# Side-chain replacements in a nanobody against a Pseudomonas DUF2513 protein

Target, a DUF2513 domain-containing protein from Pseudomonas: MQRDMDLMRLVVLEVEKDHQGPNDLVSYEDFESDMVIDGFTPAQVEYHLKLAVQSRLFDMPRNAGGLYIFSGLTPSGHDFADSVRDEKIWKMTKEGALKAGGFTFELLGQLAKGLVKQQIEKRTGVTL

Starting nanobody, numbered sequentially along the chain: QVQLVESGGGLVRPGGSLRLSCAASGSSLSFYQVGWYRQAPGKQRELVARIIGDTWTDYADSVKGRFTISRDNAKNAVYLQMNSLKPEDTAVYYCNAQHKSKGAEQYWGQGTQVTVSS

Structure prediction before any mutation:
Amino acid sequence: MQRDMDLMRLVVLEVEKDHQGPNDLVSYEDFESDMVIDGFTPAQVEYHLKLAVQSRLFDMPRNAGGLYIFSGLTPSGHDFADSVRDEKIWKMTKEGALKAGGFTFELLGQLAKGLVKQQIEKRTGVTL
Amino acid sequence: QVQLVESGGGLVRPGGSLRLSCAASGSSLSFYQVGWYRQAPGKQRELVARIIGDTWTDYADSVKGRFTISRDNAKNAVYLQMNSLKPEDTAVYYCNAQHKSKGAEQYWGQGTQVTVSS
């Protein structure tokens, strides 16, 4: 199954949205209902959720017979989500990743952070 | 919208047992993580036991080995079997249903009193 950059972004943003408090757990078991992302199959969604787990973006991941349980995002997961949330930044990030000849969560996060820094400098006049 | 009704509380001597029940209406508990919380006077509400899915369970250290949470999806209910009860288990026990992946959606029951006393 091939990685999709949009789905890599969206699974992380969905977990961020679903996790409401510091002691809460989020869980996903039935991908026909627990995490549904338009334009992608349940199998694609589950696959990308697993990739994000392997990239250490989710805190205290547990799996019990196809039930995924998280304590939210790790600091790296939050950094990624913050860097890719804006649609304009994300479009530019994807274009940059294609020119780099590959994409991982780390590459996408680094490209997006660079673009966010550039936007902040333009809007505030402060050099970071 | 989910309504939760607890039952099975009461007065029991130390070393005794009680079985709490949490019956749900309005939606299936299969969409929810279900937990038992307790609050003694002047204390913060604390997690006692939680069940996610059919079999994944989580217990407070103070009750591990004495309390057992279980669910019956056909009856739309969750249970707390409390064995070897101690005076420090005295509290109001609340059932909580929190949506598995829509974390802002949660419901509380009204509570049932458990008193462990000589």

All structures here are predictions, and the binding outcomes were computed from them rather than measured.

## 1. Q33G and W56M

Replacing Q33 in CDR1 and W56 in CDR2 together was computed to be strongly unfavorable. Both had rested against target L25, with Q33 also hydrogen-bonding to its backbone and W56 reaching target R62 and I69. The variant could not be placed reliably, and either replacement might have been responsible.

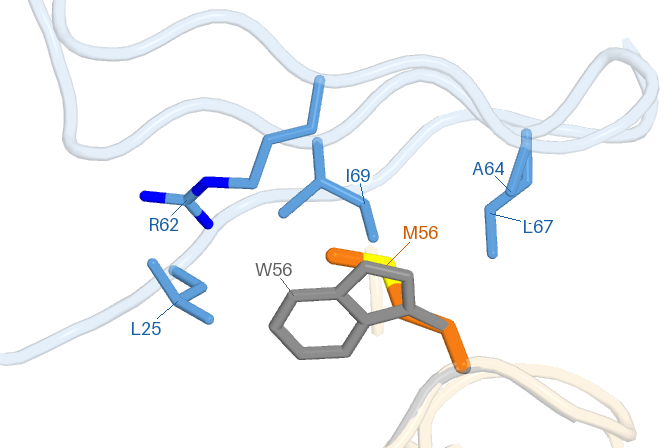
W56M, overlaid on the earlier pose near target L25, R62 and I69, with the old side chain gray, the new one orange and target residues blue. The close-ups each come from a single predicted structure, whose polar contacts are dashed; the text follows the consensus of the predictions, so the two can differ.

## 2. I52L and G103H

This pair, in CDR2 and CDR3, was computed to be unfavorable. Leucine kept the isoleucine's contacts with target L25 and I69 but lost L67. Histidine lay against target D18 and Q20, but the glycine's main-chain pairing with D18 gave way to a different hydrogen bond, and binder A104 left Q20.

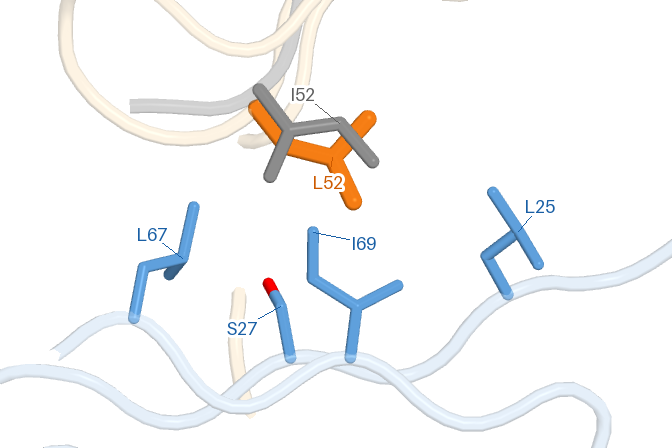
I52L beside target L25, L67 and I69.

## 3. R50H and I52N

The calculation found these CDR2 replacements strongly unfavorable, with no dependable binding mode. Histidine shortened a side chain that had leaned on target L25, while asparagine brought a polar amide to the greasy patch of L25, L67 and I69. Either could have disrupted the packing.

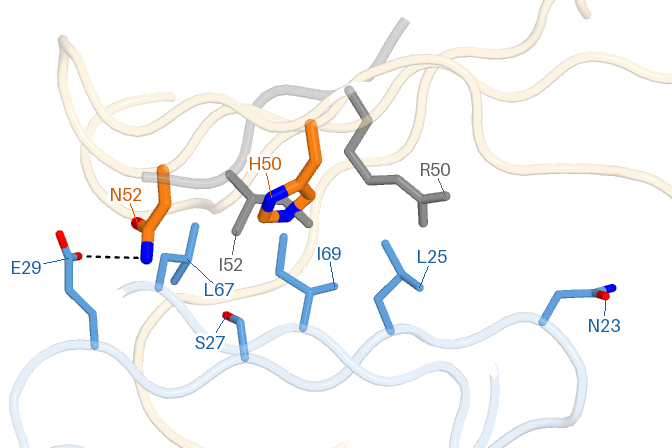
I52N and R50H near target N23, L25, L67 and I69.

## 4. K100Y

K100Y, in CDR3, was computed to be strongly unfavorable. The lysine had paired its backbone with target S27 and formed salt bridges with E29 and D34. A bulky, neutral ring probably suited this acidic spot poorly, though the prediction was too uncertain to show how.

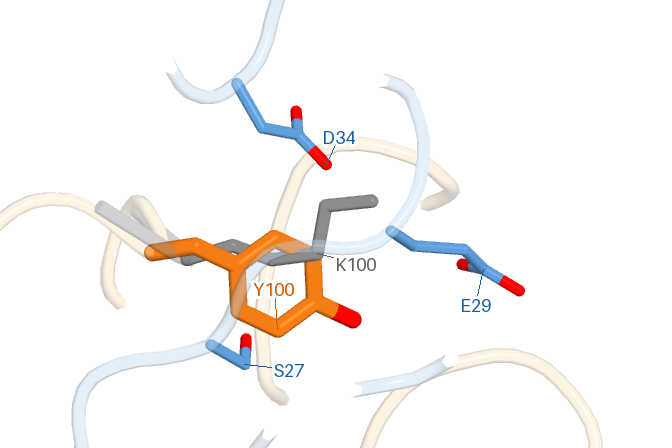
K100Y superimposed on the earlier pose, with target S27, E29 and D34.

## 5. W56D

Aspartate at 56 was also computed to be strongly unfavorable, leaving the nanobody's position unresolved. Although target R62 offered an opposite charge, a short carboxylate presumably could not replace the broad ring that had covered it along with L25 and I69.

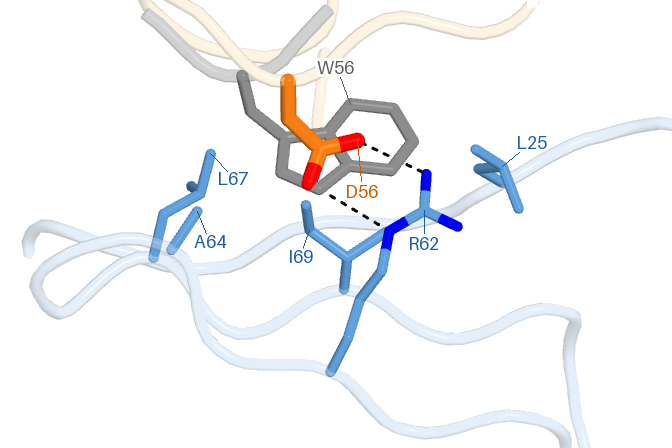
W56D among target L25, R62 and I69.

## 6. Q33M and G53N

Together, Q33M and G53N were computed to be strongly unfavorable, and no credible complex emerged. Methionine lacked the amide that had bonded to the backbone of target L25. Asparagine added bulk where the CDR2 glycine had only grazed target E29 and L67. Their effects could not be separated.

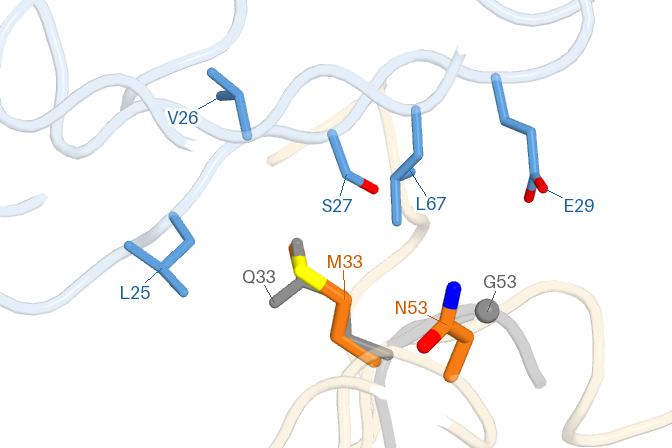
Q33M and G53N near target L25, E29 and L67.

## 7. R50K

R50K was computed to be neutral, and the baseline kept arginine. Lysine preserved the charge but only brushed target L25, suggesting that the arginine's closer packing there contributed little.

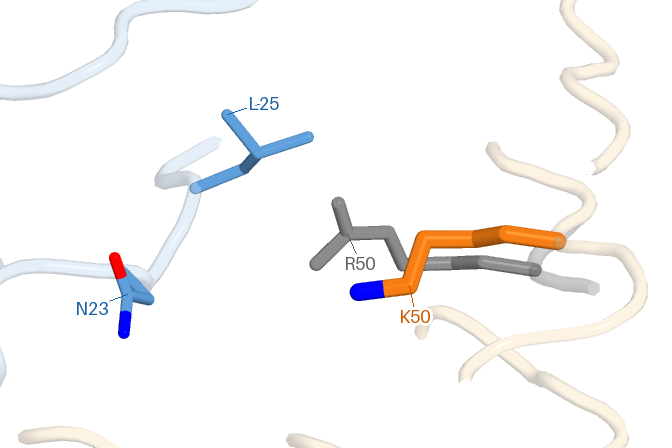
R50K beside target N23 and L25.

## 8. W56I

Isoleucine at 56 came out as unfavorable in the calculation. It touched target A64 and I69 but gave up L25 and R62, while binder I52 lost target L67. A new salt bridge from binder D58 to target R62 apparently did not make up for the missing ring.

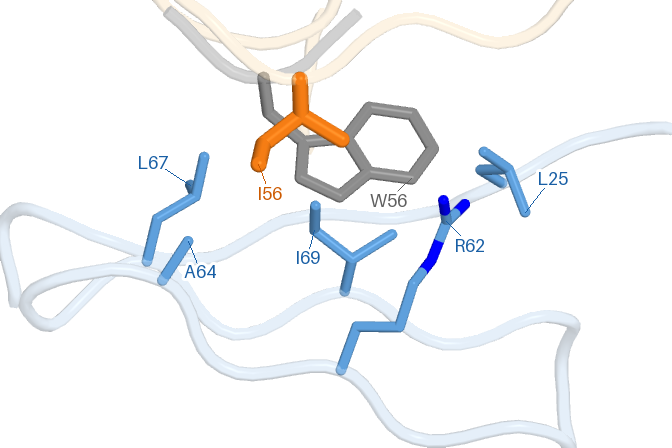
W56I with target L25, R62, A64 and I69.

## 9. W56F

W56F was computed to be favorable and became the baseline. Phenylalanine retained the tryptophan's contacts with target L25, R62 and I69 and added A64, although binder K100 lost its salt bridge to target D34. The smaller ring probably fitted more neatly while still offering a flat face to the arginine and its hydrophobic neighbors.

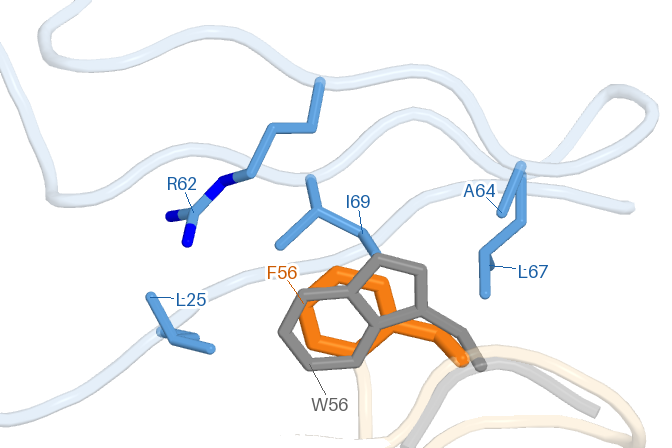
W56F among target L25, R62, A64 and I69.

## 10. I52L

On its own, in the F56 baseline, I52L was computed to be neutral and was not retained. The side chain stayed on target L25 and traded L67 for I69, while binder K100 regained target D34. This hinted that G103H had caused the setback in variant 2, although the backgrounds differed.

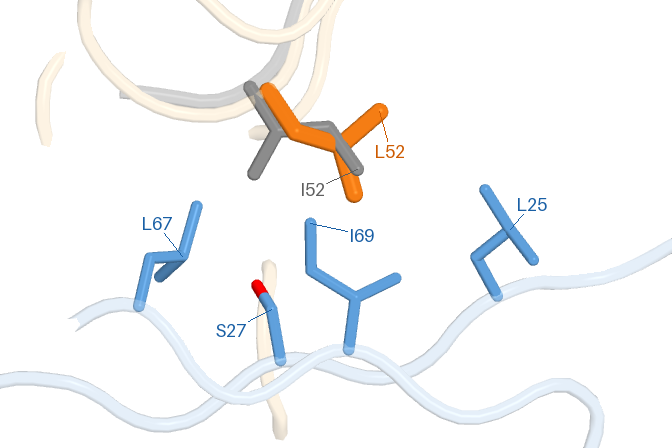
I52L with target L25, L67 and I69.

## 11. G103A

Adding a methyl group through G103A was computed to be unfavorable. Alanine kept the backbone bond to target D18 and touched Q20 and D24. However, binder Q98 lost its hydrogen bond to target D24, and binder F56 slipped off target A64. The methyl may have disturbed a polar site without supplying a bond of its own.

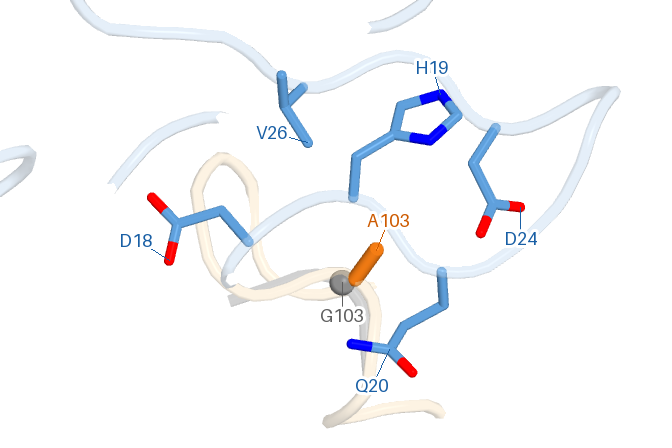
G103A near target D18, Q20 and D24.

## 12. G53L

The computed effect of G53L was strongly unfavorable, with no trustworthy placement on the target. Glycine had just skimmed target L67, so leucine may have crowded the interface or strained a CDR2 turn that needed glycine's flexibility.

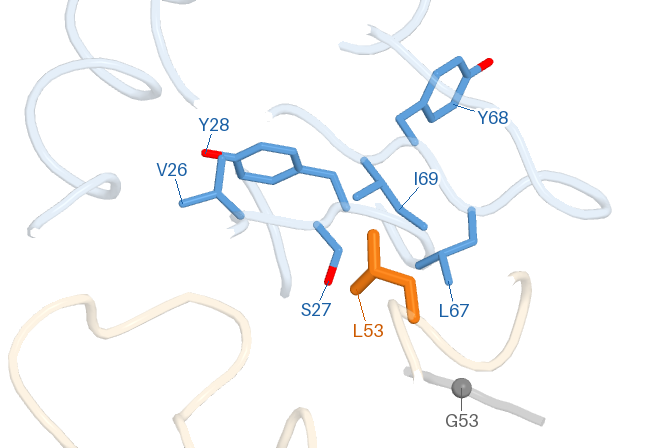
G53L overlaid on the earlier pose, near target S27, L67 and I69.

## 13. R50H and S101V

Combining R50H with S101V in CDR3 was computed to be strongly unfavorable and gave no reliable model. Serine had packed against target Y28 and hydrogen-bonded to the backbone of D34, a bond valine's side chain could not make. R50H had also appeared in variant 3, but was never tested alone.

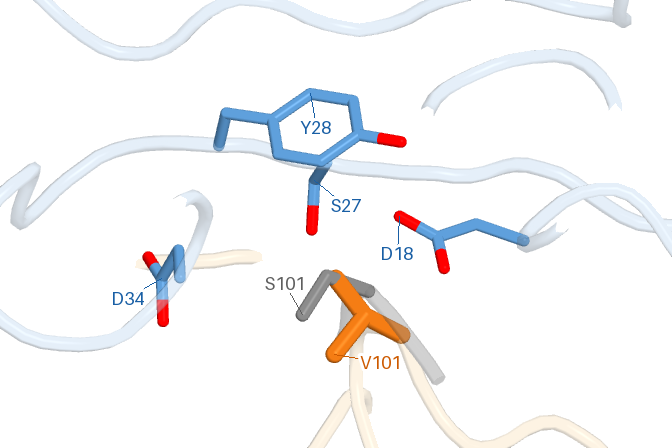
S101V beside target Y28 and D34.

## 14. F56L

Leucine at 56 was computed to be strongly unfavorable, and the binding mode became uncertain. Phenylalanine had spanned target L25, R62, A64 and I69. Taken with the isoleucine result, this suggested that the site needed an aromatic ring and that hydrophobicity alone was insufficient.

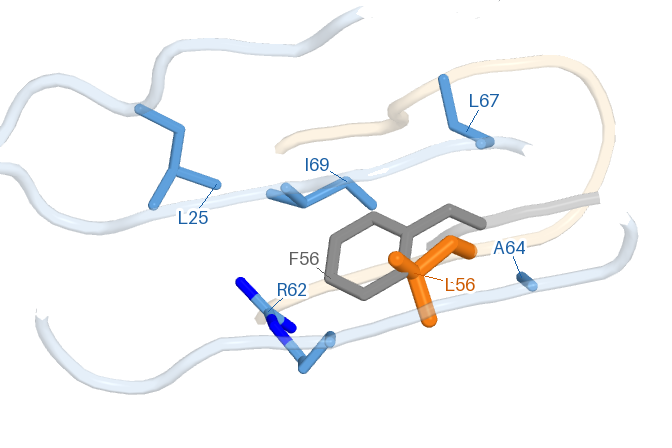
F56L among target L25, R62, A64 and I69.

## 15. A104L

Enlarging this CDR3 residue to leucine was computed to be unfavorable. Both side chains rested on target Q20, so the extra bulk found no new partner. The contacts did not explain the decline.

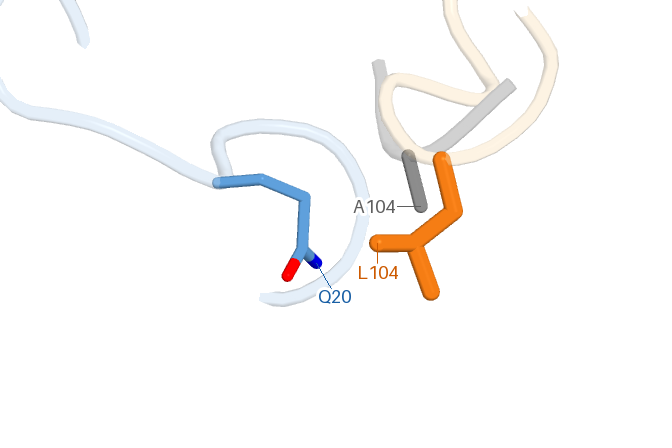
A104L next to target Q20.

## 16. G103N

G103N was computed to be favorable and joined F56 in the baseline. Asparagine preserved the main-chain bond to target D18, packed against Q20 and added a hydrogen bond to the backbone of L25. The site evidently had room for a side chain, and the amide probably helped by making a bond that neither alanine nor histidine had made.

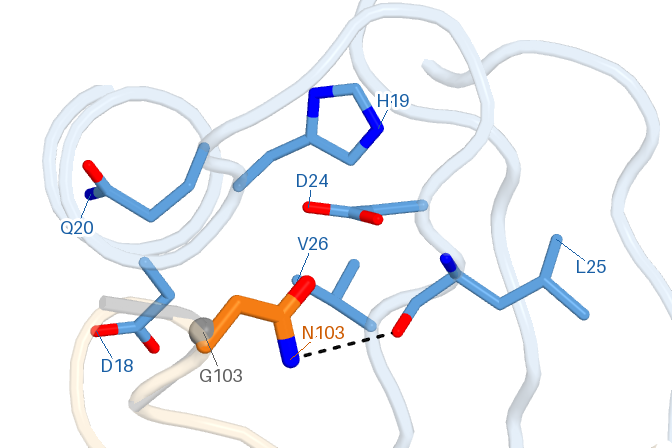
G103N with target D18, Q20 and L25.

## 17. D58E and S101N

These replacements were jointly computed to be favorable, and both entered the baseline. In CDR2, aspartate had scarcely reached target L25, whereas the longer glutamate formed a salt bridge with R62. Asparagine at 101 stayed against target Y28 but bonded to the backbone of S27 instead of D34.

Elsewhere, binder N103 settled against target D18 and H19, binder K100 switched from target E29 to D34, and binder I52 lost target L67. Neither replacement could be credited individually.

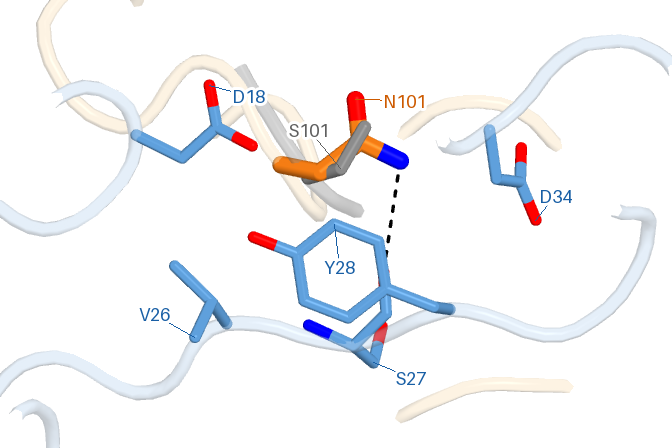
S101N near target S27, Y28 and D34.

## 18. K100S

Serine at 100 was computed to be unfavorable. The backbone pairing with target S27 survived, and binder Q33 gained a hydrogen bond to that residue, but the salt bridge to target D34 disappeared. As with tyrosine, losing the positive charge was a likely cost.

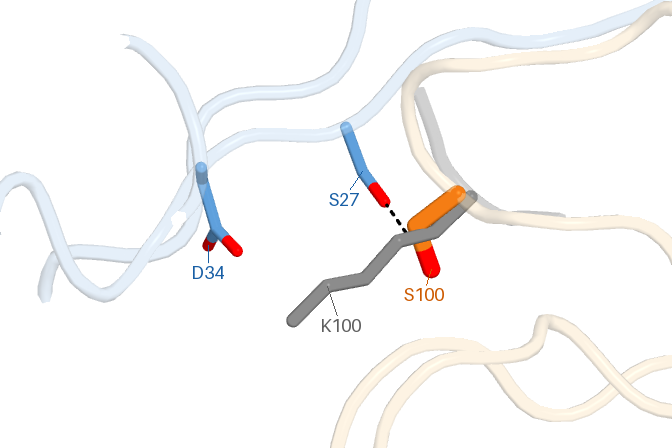
K100S with target S27 and D34.

## The final design and what the target favors

The best design carried W56F, D58E, S101N and G103N. Its interface was confidently modelled and computed to be much more favorable than the starting one.

Final nanobody: QVQLVESGGGLVRPGGSLRLSCAASGSSLSFYQVGWYRQAPGKQRELVARIIGDTFTEYADSVKGRFTISRDNAKNAVYLQMNSLKPEDTAVYYCNAQHKNKNAEQYWGQGTQVTVSS

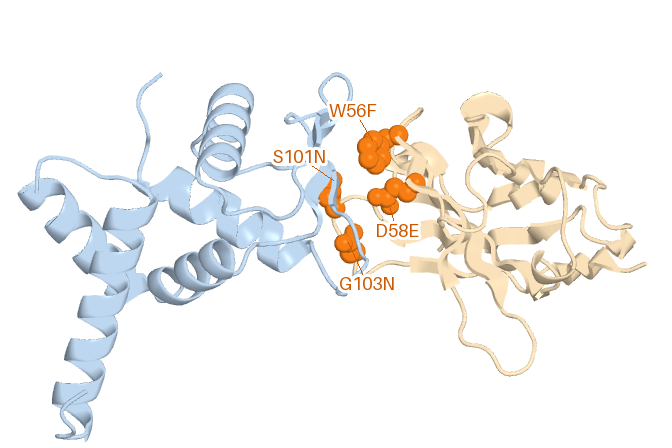
The final complex, with the target pale blue, the nanobody pale orange and the side chains that differ from the start as orange spheres.

In CDR2, the predictions favored an aromatic residue at 56, preferably phenylalanine, over target R62, A64 and I69. Beside it, isoleucine or leucine at 52 covered target L25 and I69, arginine or lysine served at 50, and glycine remained the choice at 53. Binder Q33 and Q98 supplied hydrogen bonds to the target's L25 backbone and D24, though neither was varied alone.

In CDR3, they favored polar side chains and intact backbone pairing: lysine at 100 for target S27 and D34, asparagine at 103 for D18 and the L25 backbone, and a small alanine at 104 against Q20. Binder E58, facing target R62, and N101, facing target S27 and Y28, were supported only as a pair.

The changes to avoid, according to the predictions, were aliphatic or acidic residues at 56, bulk at 53 or 104, alanine at 103 and loss of the charge at 100.